Engineer: The target is a recombinase family protein from Peribacillus, possibly a single domain of it. Its sequence: MLIKTVAIYNRISRDNNESEDVLLNHRTITKRLCESKSYKYKLYEEIESGGKFEERKVLLQLLKDIAQGLYDGLVVVELSRIARDNLYSQMIAKVLEENDVPIITPSRIFNLNDESDRFMFDVSLTFI

The starting nanobody, numbered sequentially along the chain: EVQLVESGGGLVQAGGSLRLSCVASGIPLIPDILAWYRQPPGNERDWVATILLQYTSYADSVKGRFTVSRDNAKNTLYLQMNSLEPEDTATYYCWDVENDIWGQGTLVTVSS

Where is the site?

Analyst: On helices and neighbouring loops, where the target's nonpolar F53, L60, L87 and M91 mix with charged K64, K94 and E98. All structures and binding outcomes here are computed, not measured. Each trial is compared with the reference, the best design so far.

Engineer: Is Y55R, in CDR2, expected to enhance or reduce affinity?

Analyst: Expected to do neither. Tyrosine lies against the target's A67, K94, V95 and E98 and hydrogen-bonds to N99. In a shifted pose, arginine gives up that packing but keeps the N99 bond and adds one to A67's backbone, which may compensate.

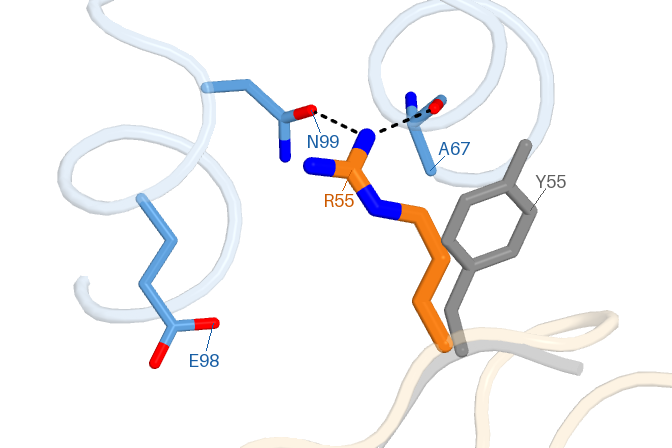
Y55R near target A67, E98 and N99, overlaid on the new pose, with the old side chain gray, the new orange and target residues blue. Throughout, dashed lines are the polar contacts of just the one model drawn; the text counts only contacts that most of the models share.

Engineer: Is predicted binding better after L52N/V97H, in CDR2 and CDR3?

Analyst: No, far worse, with no reliable pose. Leucine meets the target's L63 and M91, and valine its Y88. Polar replacements may suit those surfaces poorly, but either could be responsible.

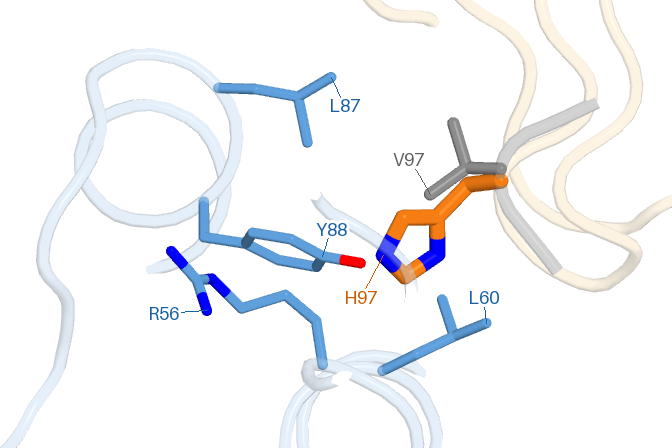
V97H laid onto the earlier pose, near target L60, L87 and Y88.

Engineer: Good or bad for binding: L52W/Y55F?

Analyst: Predicted to be very bad, again without a dependable pose. Tryptophan may crowd the target's L63 and M91, while phenylalanine lacks the hydroxyl for bonding to N99.

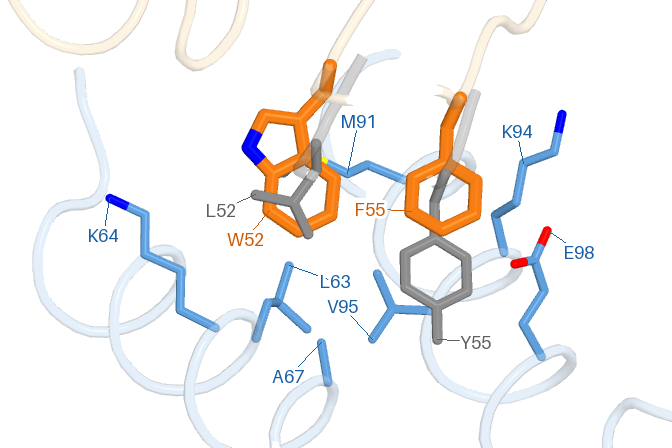
L52W/Y55F beside target L63, M91, V95 and E98.

Engineer: What is T56I, in CDR2, expected to do to affinity?

Analyst: Little. Threonine only grazes the target's M91 and K94, and isoleucine just brushes K94, so the added nonpolar surface probably goes unused.

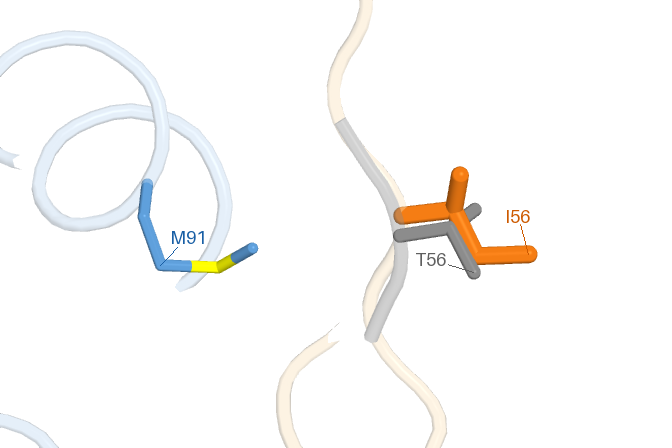
T56I near target M91.

Engineer: Does L52Y/S57L, both in CDR2, improve binding?

Analyst: No, it's predicted to be worse. Tyrosine retains the target's L63 and M91, and leucine adds K94 to serine's Q90 and M91. However, binder T50 loses M91 and W95 loses L87, so the extra bulk may displace neighbours.

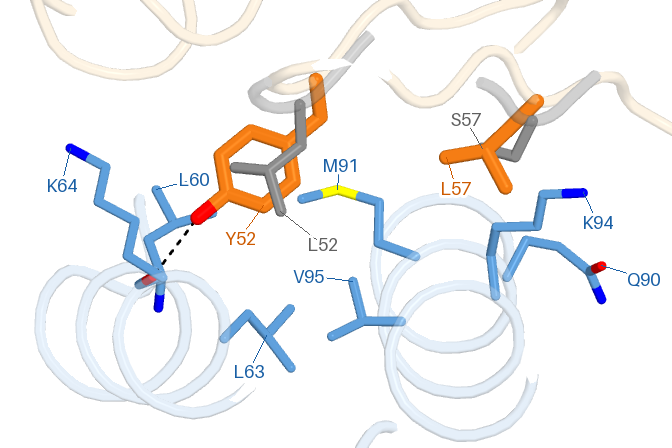
L52Y/S57L among target L63, Q90, M91 and K94.

Engineer: Is D100Y, in CDR3, good or bad?

Analyst: Good, by prediction, and it becomes the reference. Aspartate has no lasting contact here, whereas tyrosine rests against the target's F53. Pairing aromatic rings plausibly covers exposed nonpolar surface.

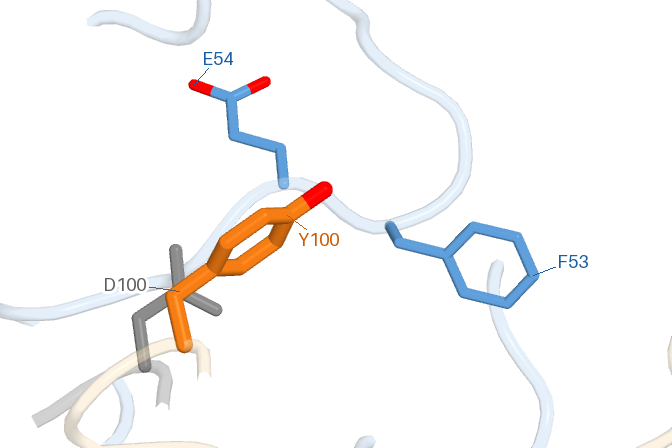
D100Y beside target F53 and E54.

Engineer: Should Y55M raise or lower affinity?

Analyst: It's expected to lower it sharply. Methionine keeps the target's V95 and E98 but loses A67, M91, K94 and the N99 hydrogen bond. Unlike arginine, it offers no polar bonding in exchange.

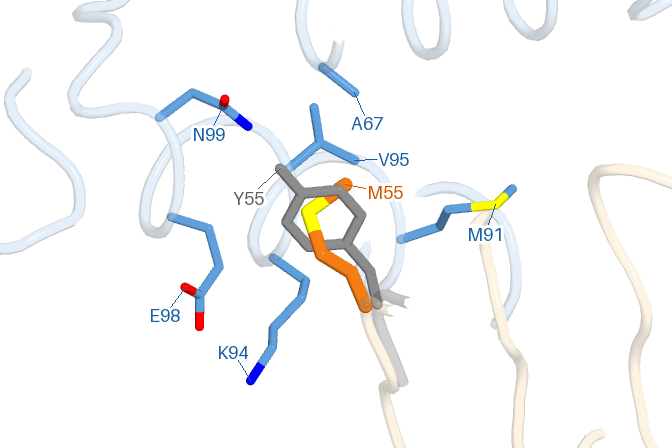
Y55M near target V95, E98 and N99.

Engineer: Is binding better after L52I, or not?

Analyst: Not. It's modelled as far worse. Isoleucine retains the target's L63 and M91 and adds V95, while binder Y55 loses K94. The contacts hardly explain so large a drop; branching nearer the backbone may fit badly.

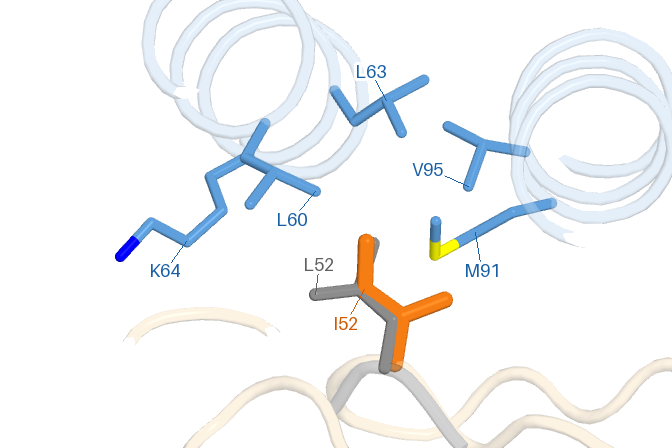
L52I among target L63, M91 and V95.

Engineer: Good or bad: S57R?

Analyst: Very bad in the prediction, and no trustworthy pose emerges. Serine sits against the target's Q90. A long, positive side chain may lack room there or be repelled by nearby K94.

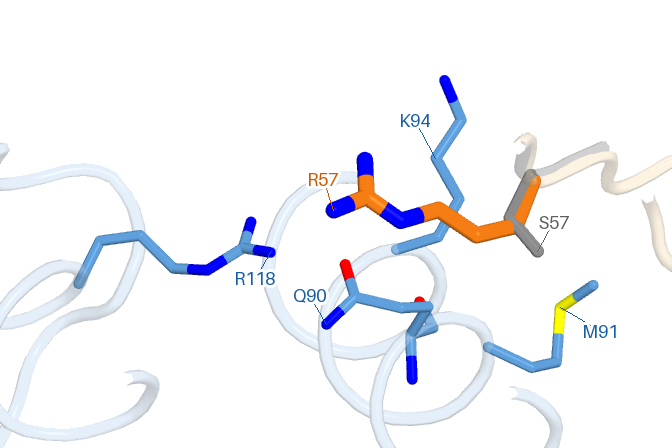
S57R laid onto the earlier pose, near target Q90, M91 and K94.

Engineer: Is D32L/L52F, in CDR1 and CDR2, expected to enhance or reduce affinity?

Analyst: Neither; predicted affinity is about level, so the reference stays. Position 32 loses its salt bridge to the target's K64, while phenylalanine adds K64 and A67 to L63 and M91. A loss and a gain may cancel.

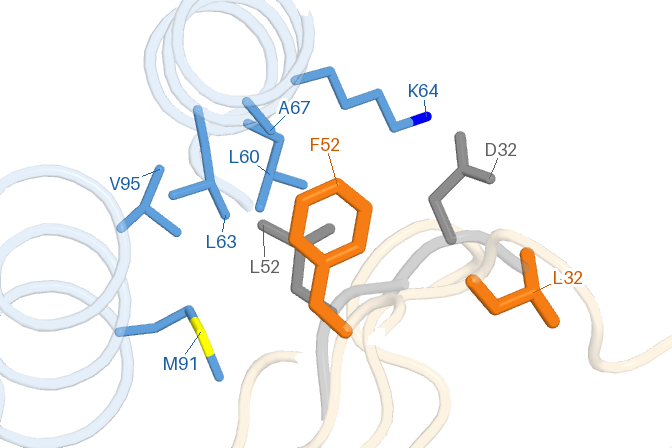
D32L/L52F near target L63, K64, A67 and M91.

Engineer: Does binding improve with P31D/E98D, in CDR1 and CDR3?

Analyst: Yes, it's predicted to, and both join the reference. Proline has no regular partner, but D31 hydrogen-bonds through its backbone to the target's K64, and the shorter D98 preserves the salt bridge to that lysine. Binder L52 also gains K64, and Y100 gains E55. Closer engagement of K64 may help, though neither replacement is isolated.

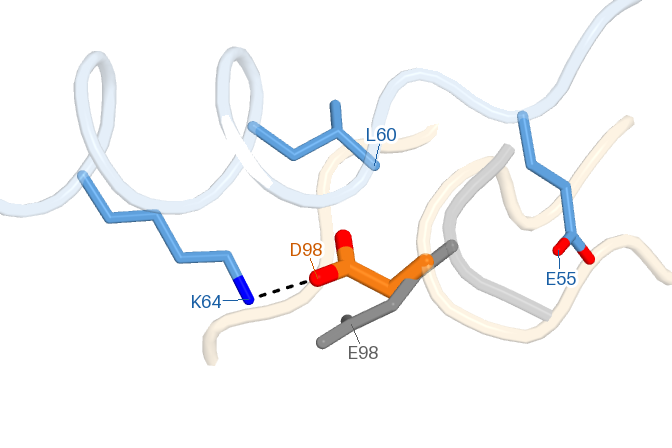
E98D near target E55, L60 and K64.

Engineer: Is L52R/Y55F good or bad for binding?

Analyst: Predicted to be very bad, with a different pose. Arginine leaves the target's L63, K64 and M91 to bond with N99's backbone, and phenylalanine trades tyrosine's partners for the target's D100. Putting a charge on a nonpolar patch and removing the hydroxyl could both contribute.

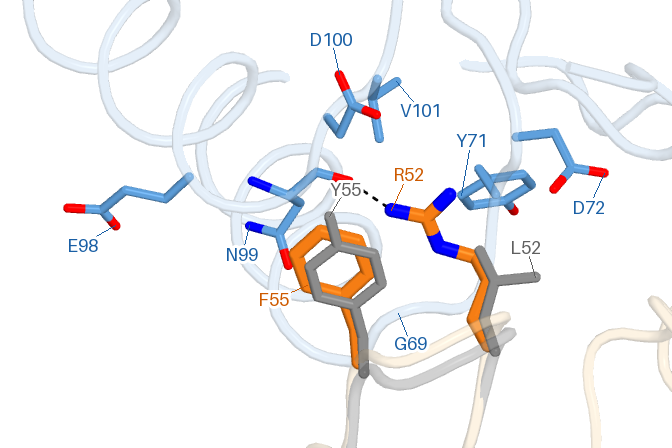
L52R/Y55F overlaid on the new pose, near target E98, N99 and D100.

Engineer: Which way should T50F/I51F, in CDR2, move affinity?

Analyst: Down, the prediction says. F50 spreads beyond the target's M91 to L87, Q90 and K94, while position 51 loses its faint touch on M91. Binder D31 and L52 lose K64, and Y55 loses A67, suggesting that added bulk pries other contacts apart.

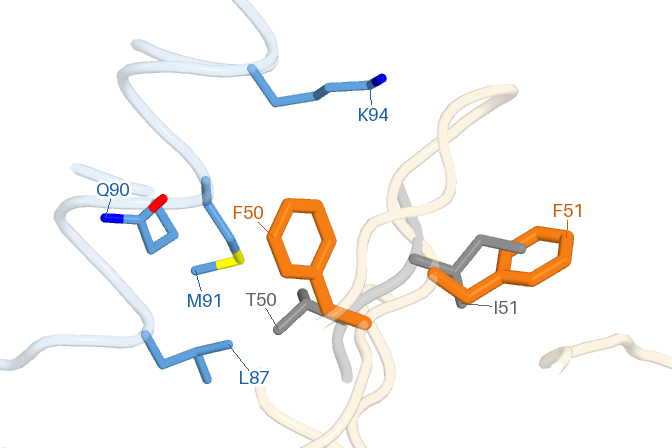
T50F/I51F near target L87, Q90, M91 and K94.

Engineer: Is binding any better after Y55L/S57N?

Analyst: No, it's computed to be much worse. Asparagine swaps serine's packing for a hydrogen bond to the target's Q90 backbone. Leucine holds only V95 and E98 and loses the N99 bond, echoing methionine, so position 55 is a likely contributor.

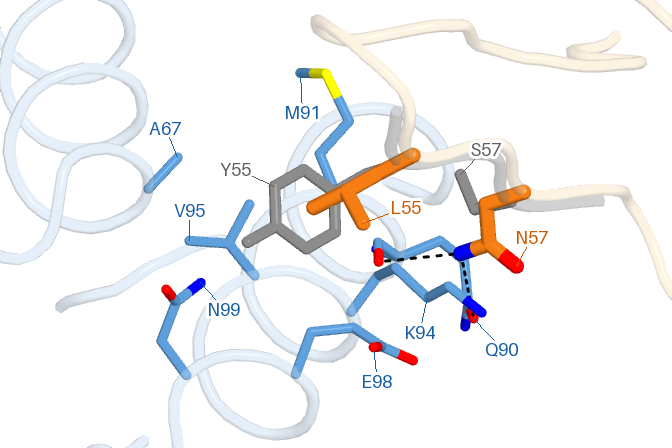
Y55L/S57N beside target Q90, V95, E98 and N99.

Engineer: Good or bad: T50L/Y55W?

Analyst: Very bad, as modelled. Leucine still meets the target's M91, but tryptophan loses M91, K94 and the N99 bond. The pose shifts, drawing framework Y37 and R45 off the target's F53. An aromatic ring at 55 seems no guarantee of a fit.

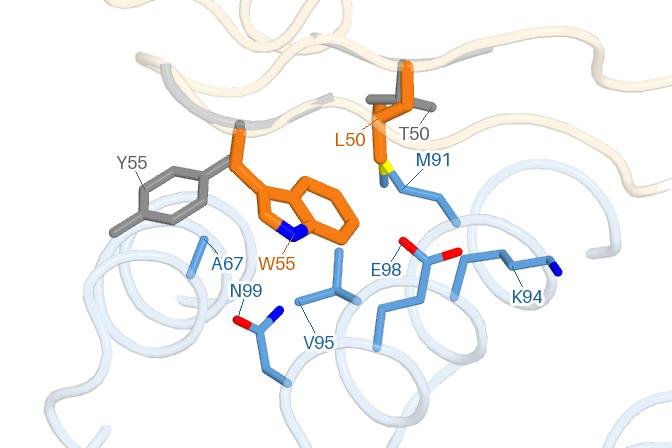
T50L/Y55W overlaid on the new pose, near target A67, M91, V95 and E98.

Engineer: Is L53F/Y100D, in CDR2 and CDR3, expected to enhance or reduce affinity?

Analyst: Expected to enhance it, making this the reference. Binder L53 only skims the target's A67, whereas phenylalanine lies across K64, A67 and Q68. Position 100 gives up the target's F53 and E55, but in a shifted pose the restored aspartate forms a salt bridge with K57. Since aspartate earlier lacked a partner, its value may depend on the pose; the replacements share the credit.

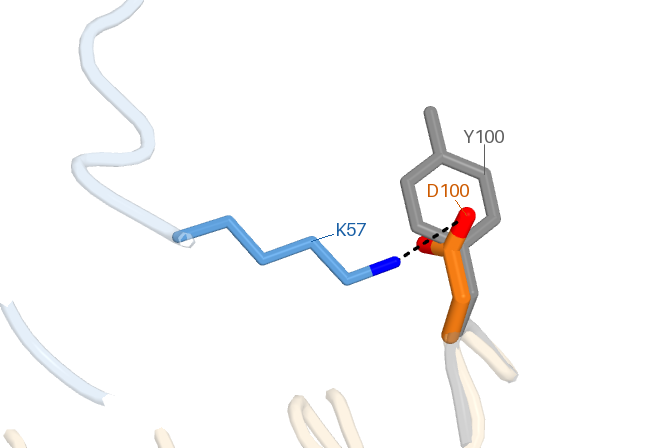
Y100D overlaid on the new pose, beside target K57.

Engineer: Which design is best overall?

Analyst: That one, carrying P31D/L53F/E98D relative to the start. Its predicted binding is far better, and its modelled interface is confident. Its sequence: EVQLVESGGGLVQAGGSLRLSCVASGIPLIDDILAWYRQPPGNERDWVATILFQYTSYADSVKGRFTVSRDNAKNTLYLQMNSLEPEDTATYYCWDVDNDIWGQGTLVTVSS

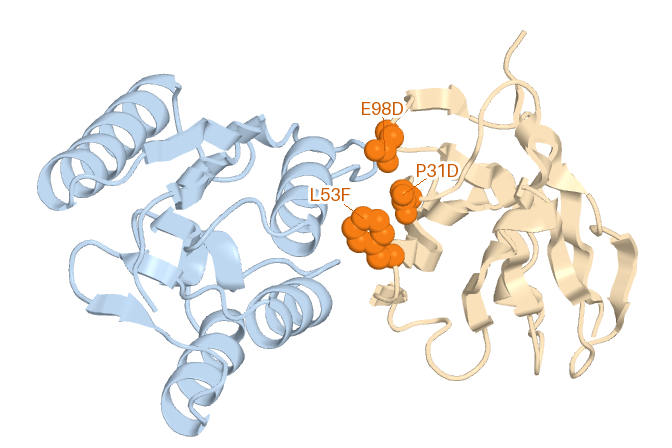
The final complex, target pale blue and binder pale orange, with side chains that differ from the start as orange spheres.

Engineer: What does this target want from a binder?

Analyst: The predictions favor nonpolar cover for the target's L60, L63 and M91, supplied by binder I33, V97, L52 and a compact T50. They favor tyrosine at 55, combining packing with a hydrogen bond to the target's N99; only arginine, which keeps that bond, holds level.

Around the target's K64, they favor D31's backbone bond, an acid at 98 and phenylalanine at 53. Position 100 suits tyrosine against the target's F53 or, in the final pose, aspartate against K57. Framework Y37, R45 and W102 cover the target's F53, and W47 covers L87 and Y88.

They disfavor isoleucine at 52, arginine in place of the small S57, and side chains at 55 that lose the N99 bond. Bulk at 50 and polar residues at 52 also look unfavorable, though those appear only in pairs.